The target is the ribonuclease P protein component from Eubacteriales.

Target sequence: MKFTTSLKKNHEFKRVYTRGKSVASSHVVLYCLKNGYNANRLGITVGSKVGNAVIRNRVRRRLKEIYRISEDMFSKGWDLVLVSRVRAGEADFKEIRSDFLQVAAKLGLVKQPGLKKEC

Starting antibody Fv, with VH and VL each numbered sequentially: VH: QVKLVQSGAEVKKPGASVKVSCKASGYTLINHDYAWVRQAPGQGLEWIGEIEAVDGYTNYAQKFQGRATMTADTSTSTVYMELSSLRSEDTAVYYCARVGHIPEYFEVWGQGTTVTVSS VL: DIQMTQSPSSLSASVGDRVTITCQASQDIDGNLNWYQQKPGKAPKLLIYYADDLASGVPSRFSGSGSGTDYTFTISSLQPEDIATYYCQQSYSYPDTFGGGTKVEIK

Structure prediction before any mutation:
């Protein structure tokens, strides 16, 4: 990752959930909150209804990779939480990636087609 | 000012169907999931099911599978629950609730709709 | 289905007393447990989610704890407005299930 570090602490996740904006899709929900830094921080949450530990770890790795390959498209200065939905456990990588890009664009986090920032 | 407003009380005969509405205001319907929970007189709470408003994906408790149908109408910001083949034991107050972030919890509740099934 | 065993079913306490309610899941629910307050004639209200996180606007006298199968809800100093029935609910797996409820009254 070039300009993104991890959200680690529970209170950092809670702040993004409670103060941030979000957009949902079939496979993911993306939360964003302005952080005041020239960098991003990314948290990933995979809920228990997604599957067993093996499935949840796979989904977590896929979400991290989807962000990593898309990082260059993102505006800086955001705390982000990427939440898997139940259907992500059985979805193709490209379905999840497509949903991720759609919700990121709707939140105004992408520098290209989403010219207006909504988050 | 997040608010869920439900339709009024219903009296039905055994074998009939009932459709309860739940209108959302103060936020965008499609960004959230909604649950239906019922409470028989003098009894506790029972989860019926949940709908993802983004595309209408549903999960039902097994005992309601085949009798309960949940839908969402984004143009009117309203979710619905229809229960068919009513019996006297379906007499209850029916609640809609907005599902929060992960972990899932019911953060905003409608006022409830009393459904009475009697001959 | 995950069964939630809540105890006691009712209790009576004085204003200022510490009140404790327990909830036991039939299997490990990994902290996916929520607590609700329901006053007579009203819809339930979320108090605590994910075992120990207070919902917005909930007084600090309410708290939750626990892990695995065993969870506890505490009112540190009971107030008259706390007369209600309290429910636990697991969100670990479908279907979501609730405890049987605990009716709290003032002596």
């Amino acid at each position: 990752m070039k300009f993104t570090t991890s959200l680690k602490k529970n209170h950092e996740f809670k702040r993004v959930y409670t103060r941030g904006k979000s957009v949902a899709s079939s496979h993911v929900v993306l939360y964003c909150l302005k952080n005041g830094y020239n960098a991003n921080r990314l948290g990933i949450t995979v809920g228990s209804k997604v599957g067993n530990a093996v499935i949840r770890n796979r989904v977590r790795r896929r979400l991290k990779e989807i962000y990593r390959i898309s990082e260059d498209m993102f505006s800086k200065g955001w705390d982000l939480v990427l939440v898997s939905r139940v259907r992500a456990g059985e979805a193709d990588f490209k379905e999840i990636r497509s949903d991720f890009l759609q919700v990121a664009a709707k939140l105004g986090l992408v520098k290209q087609p989403g010219l207006k920032k909504e988050c | 000012q997040v608010k869920l407003v439900q339709s009024g009380a219903e009296v039905k005969k055994p074998g009939a169907s009932v459709k309860v509405s739940c209108k959302a205001s103060g936020y965008t319907l499609i960004n959230h999931d909604y649950a239906w929970v019922r409470q028989a007189p003098g009894q506790g709470l029972e989860w019926i099911g949940e709908i993802e408003a983004v595309d209408g994906y549903t999960n039902y408790a097994q005992k309601f599978q085949g009798r309960a149908t949940m839908t969402a109408d984004t143009s009117t910001s309203t979710v619905y629950m229809e229960l068919s083949s009513l019996r006297s034991e379906d007499t209850a107050v029916y609640y809609c609730a907005r599902v929060g972030h992960i972990p899932e919890y019911f953060e905003v509740w409608g006022q409830g709709t009393t459904v009475t099934v009697s001959s | 289905d995950i069964q939630m065993t809540q105890s006691p079913s009712s209790l009576s306490a004085s204003v200022g007393d510490r009140v404790t309610i327990t909830c036991q899941a039939s299997q490990d629910i990994d902290g996916n447990l929520n607590w609700y307050q329901q006053k007579p004639g009203k819809a339930p209200k979320l108090l605590i989610y994910y075992a120990d996180d207070l919902a917005s606007g909930v007084p600090s006298r309410f708290s939750g704890s626990g892990s695995g199968t065993d969870y506890t809800f505490t009112i540190s100093s009971l107030q008259p407005e706390d007369i209600a029935t309290y429910y636990c609910q697991q969100s670990y797996s479908y279907p979501d299930t609730f405890g049987g409820g605990t009716k709290v009254e003032i002596k």

All structures and binding effects here are computed predictions that experiments would have to confirm.

## Trial 1: VL S91Y

VL Ser91, in CDR-L3, only grazes target Ser48 and Lys49. Is S91Y likely to strengthen binding?

Result: No, it is probably neutral. Tyrosine grazes the same residues, so the ring seems to find nothing useful. Elsewhere, VH Ile102 gains contact with target Tyr17. The starting design remains the incumbent, the best so far.

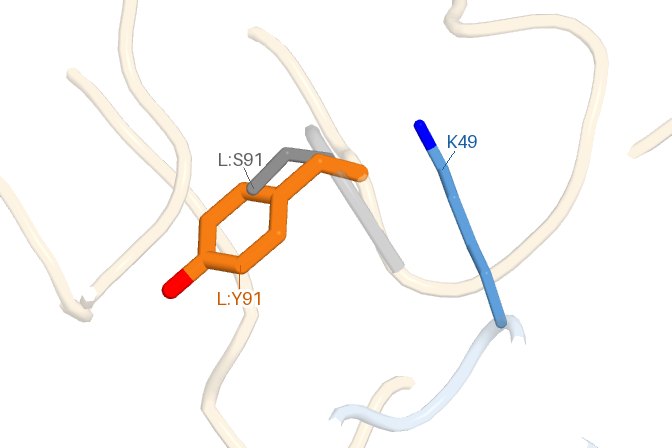
VL S91Y beside target Lys49, with the old side chain gray, the new one orange and the target blue. In every panel, a dashed line is a polar contact in that particular model; the text counts only contacts that most of the models share.

## Trial 2: VL Y94Q

VL Tyr94, in CDR-L3, rests against target Lys49. What is the expected affinity change for Y94Q?

Result: A large decrease. The complex cannot be modelled reliably, so glutamine's contacts are unknown. Losing the ring against Lys49 is a plausible cause.

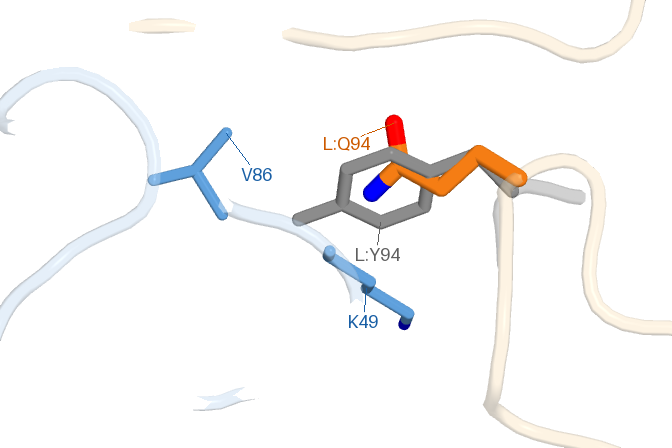
VL Y94Q with target Lys49 and Val86.

## Trial 3: VL Y94T

Threonine replaces the same VL ring that lies against target Lys49. Does Y94T raise, lower or preserve predicted binding?

Result: It lowers it. Threonine hardly reaches Lys49, although VH Ile102 gains contact with target Tyr17. Both replacements suggest that this position needs tyrosine's broad surface.

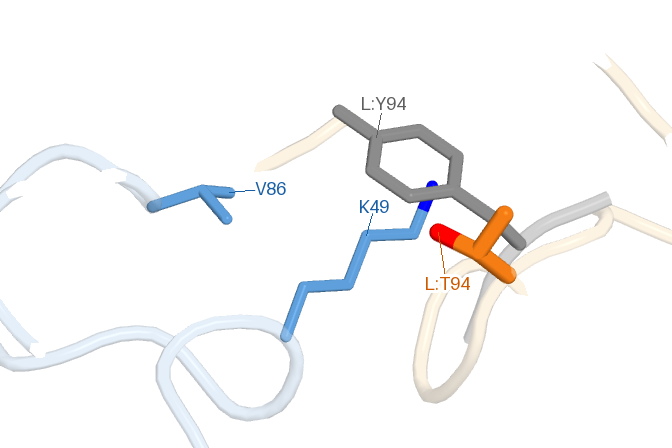
VL Y94T with target Lys49 and Val86.

## Trial 4: VH N31L

VH Asn31, in CDR-H1, skims the target strand at Ser22, Val23 and Ala24. If I introduce N31L, does binding go down?

Result: Yes, it is predicted to drop. Leucine sits just as loosely, while VH Ile102 again picks up target Tyr17. The strand may prefer a neighbor whose side chain can form hydrogen bonds.

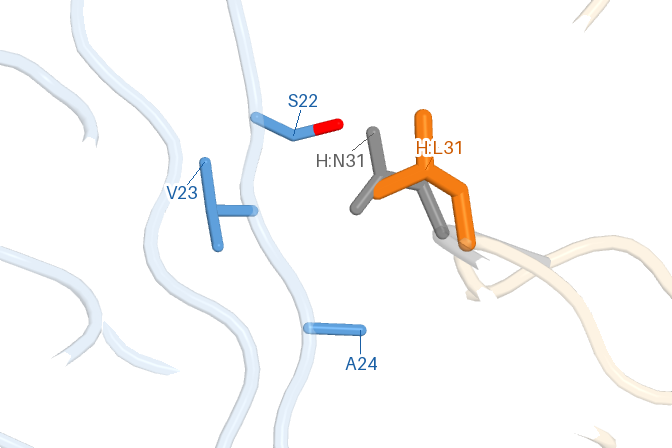
VH N31L beside target Ser22, Val23 and Ala24.

## Trial 5: VH I102L

VH Ile102, in CDR-H3, sits against target Thr45, Gly47 and Val83. Should I prioritize I102L when choosing which binders to make?

Result: There is no particular reason to, as predicted binding is about unchanged. Leucine keeps Thr45 and trades the others for target Tyr17, while VL Asp53 loses its salt bridge to target Lys14. The gains and losses may cancel.

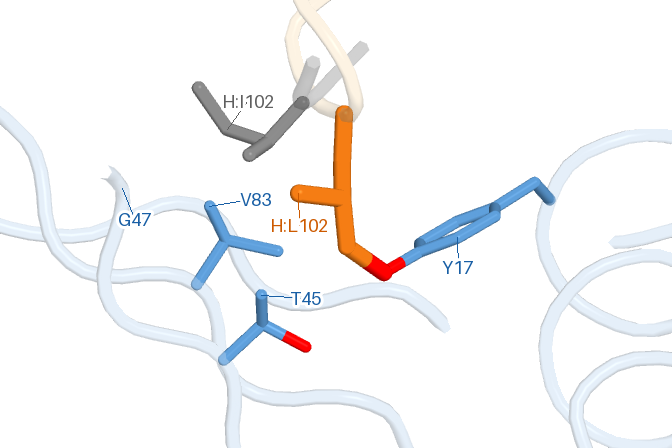
VH I102L among target Tyr17, Thr45, Gly47 and Val83.

## Trial 6: VH D55Q

VH Asp55, in CDR-H2, hydrogen-bonds to target Ser26 and forms a salt bridge with target Arg87. Is D55Q likely to strengthen binding?

Result: No, it is predicted to weaken it. Glutamine keeps only the hydrogen bond. VH Glu52 also loses its Arg87 bridge and its packing with target Arg85, and VH Val54 leaves target Ser25. New contacts from VH Asn31 to target Ala24, Ser25 and Arg85 do not compensate. The negative charge probably helps anchor the loop.

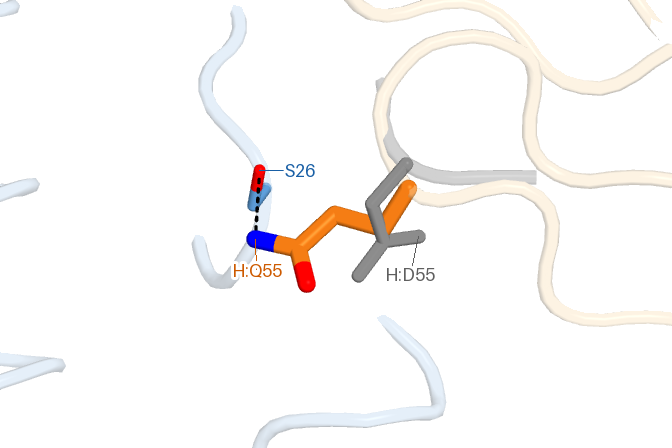
VH D55Q near target Ser26, with the old binder laid onto the new pose.

## Trial 7: VH I102N

A polar amide replaces VH Ile102 against target Thr45, Gly47 and Val83. What is the expected affinity change for I102N?

Result: None to speak of. Asparagine gives up the packing but hydrogen-bonds to Thr45, apparently an even exchange.

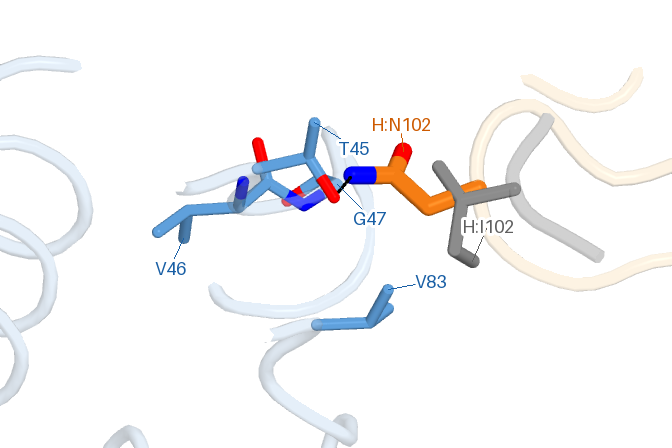
VH I102N among target Thr45, Val46, Gly47 and Val83.

## Trial 8: VL Y92Q

VL Tyr92, in CDR-L3, leans on target Ser48 and makes a backbone hydrogen bond to it. Does Y92Q raise, lower or preserve modelled binding?

Result: It preserves it. The packing goes, the backbone bond stays, and VL Tyr49 gains a hydrogen bond to target Lys14. The ring seems dispensable, perhaps because the backbone bond does not depend on it.

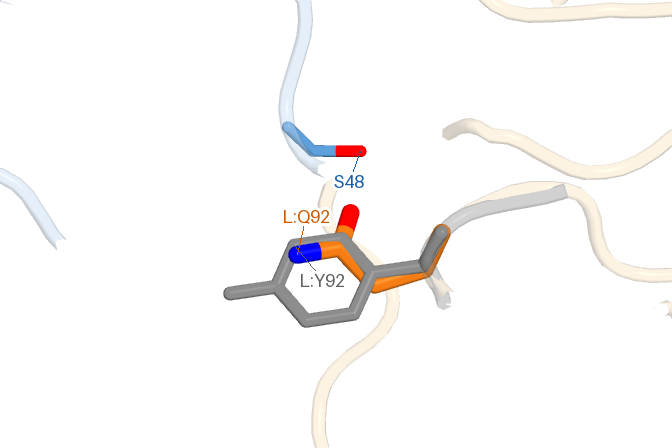
VL Y92Q beside target Ser48.

## Trial 9: VH E52D

VH Glu52, in CDR-H2, lies along target Arg85 and forms salt bridges with it and target Arg87. If I introduce E52D, does binding go down?

Result: Yes, predicted binding drops sharply. No trustworthy structure emerges to show the new contacts. Aspartate keeps the charge but is one carbon shorter, which suggests that reach matters here.

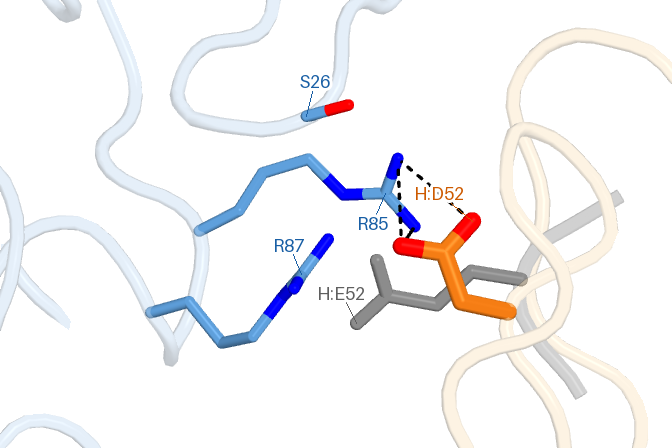
VH E52D with target Ser26, Arg85 and Arg87.

## Trial 10: VH E52Y

An uncharged ring replaces VH Glu52, the partner of target Arg85 and Arg87. Should I prioritize E52Y?

Result: Yes, predicted binding rises, and this variant becomes the incumbent. Tyrosine loses both salt bridges but still lies against Arg85. Aromatic rings pair well with arginine's flat guanidinium group, so reach and surface probably count for more than charge at this position.

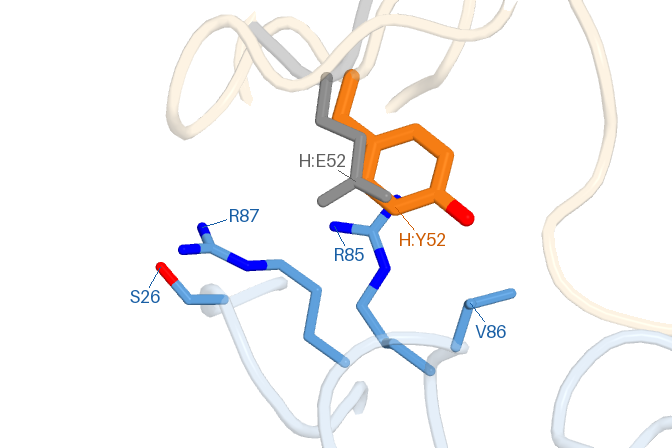
VH E52Y with target Ser26, Arg85, Val86 and Arg87.

## Trial 11: VH G100F

VH Gly100, in CDR-H3, makes no consistent contact with the target. Is adding G100F likely to strengthen binding?

Result: Yes, it is predicted to, and the incumbent becomes VH E52Y+G100F. Phenylalanine brushes target Tyr17 and Tyr31, while VH Glu104 stops packing against target Lys49. The ring may cover an aromatic patch or steady the loop, though such light contacts leave the cause uncertain.

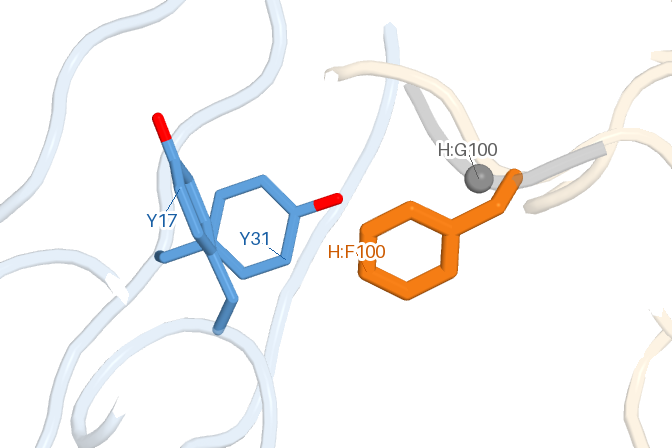
VH G100F near target Tyr17 and Tyr31.

## Trial 12: VH N31D

In the incumbent, VH Asn31 hydrogen-bonds to the backbone of target Ser22 and Ala24, and to the Ser22 side chain. What is the expected affinity change for N31D?

Result: A decrease. Aspartate loses these bonds and merely skims the strand. Like leucine, it lacks a side-chain hydrogen-bond donor, which may explain both results.

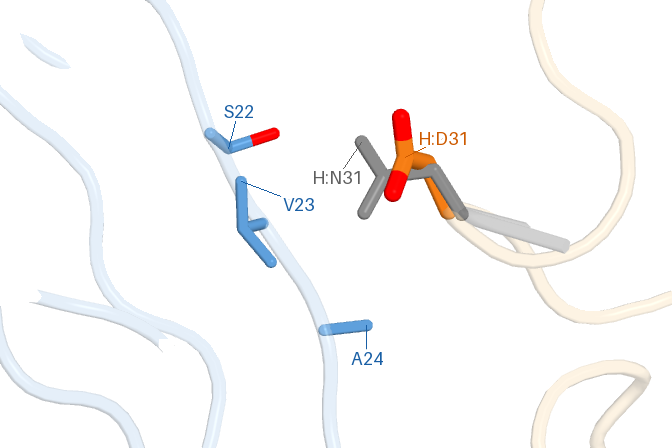
VH N31D beside target Ser22, Val23 and Ala24.

## Trial 13: VH Y57E

VH Tyr57, in CDR-H2, lies against target Arg87. Does Y57E raise, lower or preserve predicted binding?

Result: It lowers it greatly, even though glutamate keeps the contact and adds a salt bridge. Elsewhere, VH Asn31 loses its bond to target Ala24, VH Tyr52 its packing with Arg87, and VH Asp55 its packing with target Ser26. The ring may hold its neighbors in place in a way that a charge pair cannot.

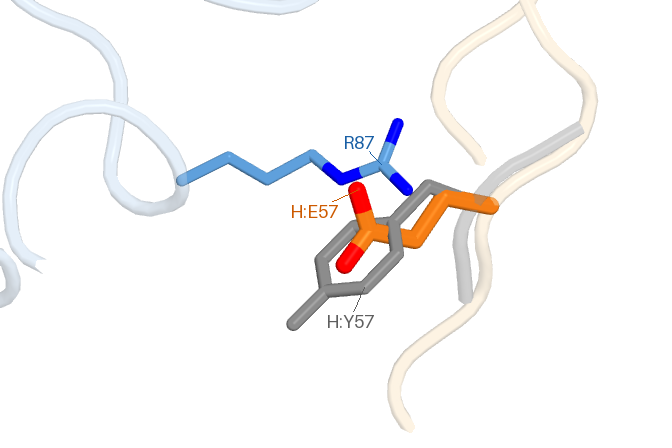
VH Y57E beside target Arg87.

## Trial 14: VH H101D

VH His101, in CDR-H3, rests on target Val29 in the incumbent. If I introduce H101D, does binding go down?

Result: Yes, modelled binding falls steeply. Aspartate makes only glancing contact with target Val29, Val83 and Ser84, and VH Tyr52 comes away from target Arg87. A short, charged side chain probably sheds water beside these valines with little in return.

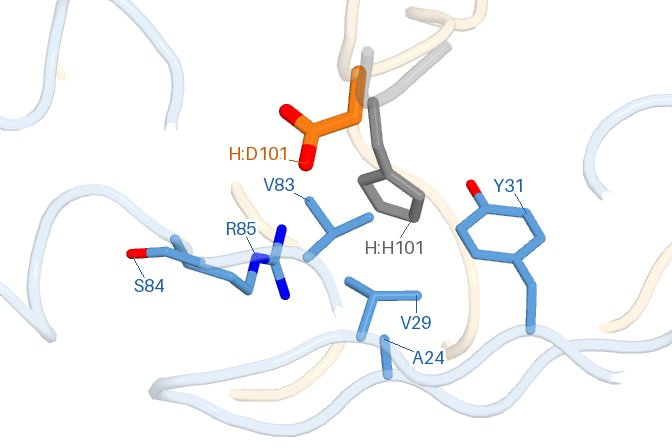
VH H101D among target residues including Val29, Val83 and Ser84.

## Trial 15: VH I102L

In the current incumbent, VH Ile102 contacts target Thr45 and Val83. Should I prioritize I102L in this background?

Result: There is no particular reason to, since expected binding holds steady, and isoleucine stays. Leucine keeps both contacts and adds target Gly47 and a backbone hydrogen bond to target Tyr17. The contacts do not explain why this brings no benefit.

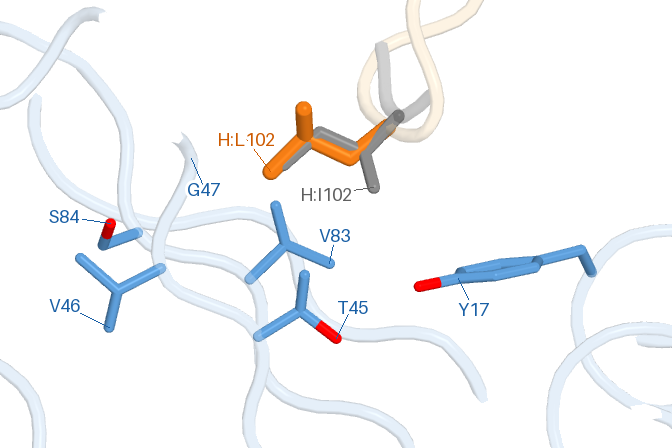
VH I102L among target residues including Tyr17, Thr45, Gly47 and Val83.

## Trial 16: VH Y57L

An aliphatic side chain replaces VH Tyr57 against target Arg87. Is Y57L likely to strengthen binding?

Result: No, it is expected to weaken it. Leucine still meets Arg87, but VH Tyr52 no longer does. VH Asn31 also loses its bond to the backbone of target Ser22, and VL Tyr94 leaves target Val86. As with glutamate, removing the ring seems to unsettle the wider interface.

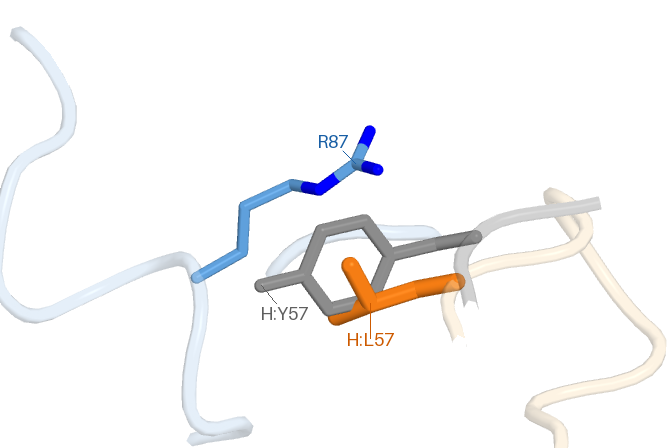
VH Y57L beside target Arg87.

## Trial 17: VH P103Y

VH Pro103, in CDR-H3, has no lasting contact with the target. What is the expected affinity change for P103Y?

Result: An increase, and the edit joins the incumbent. Tyrosine only brushes target Tyr17. VH Glu104 regains its packing with target Lys49, while VH Tyr52 leaves target Arg87 and VH Ile102 leaves target Thr45. Replacing proline may let the loop settle differently, but these mixed changes give no clear explanation.

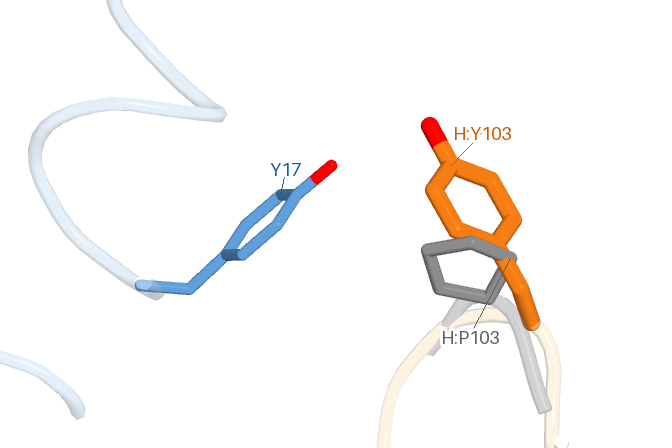
VH P103Y near target Tyr17.

## What the target wants

The best design is VH E52Y+G100F+P103Y with VL unchanged. It is predicted to bind far better than the start, and its interface is modelled with confidence.

Final sequence: VH: QVKLVQSGAEVKKPGASVKVSCKASGYTLINHDYAWVRQAPGQGLEWIGEIYAVDGYTNYAQKFQGRATMTADTSTSTVYMELSSLRSEDTAVYYCARVFHIYEYFEVWGQGTTVTVSS VL: DIQMTQSPSSLSASVGDRVTITCQASQDIDGNLNWYQQKPGKAPKLLIYYADDLASGVPSRFSGSGSGTDYTFTISSLQPEDIATYYCQQSYSYPDTFGGGTKVEIK

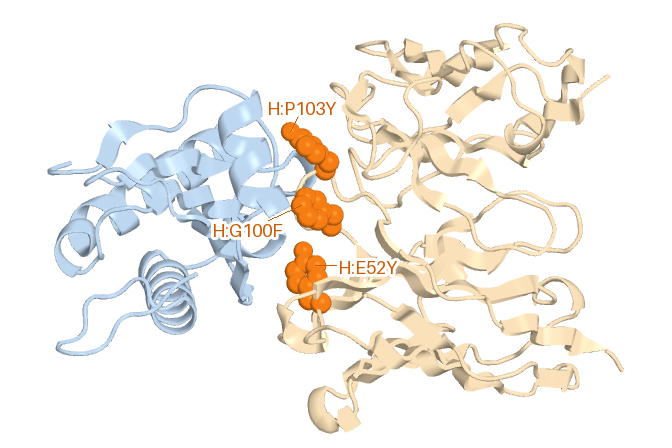
The final complex, with the target pale blue, the binder pale orange and the side chains that differ from the start as orange spheres.

The predictions favor meeting this target's basic residues with both acids and aromatic rings. Around target Arg85 and Arg87, VH Asp33 and Asp55 supply salt bridges, while VH Tyr52 and Tyr57 supply packing. Target Lys49 is held similarly by VH Glu104, VL Asp96 and VL Tyr94, and target Lys14 pairs with VL Asp53. Of these acids, only VH Asp55 is tested directly.

They also favor an amide at VH 31 for the target's strand backbone, histidine at VH 101 against target Val29, and aromatic side chains at VH 100 and 103 near target Tyr17. VH 102, VL 91 and VL 92 tolerate the replacements tried.

The predictions argue against shortening VH 52, neutralizing VH 55, putting leucine at VH 31, or removing the rings at VH 57 and VL 94. They also disfavor new acids at VH 31, 57 and 101, despite the positive charge of the site.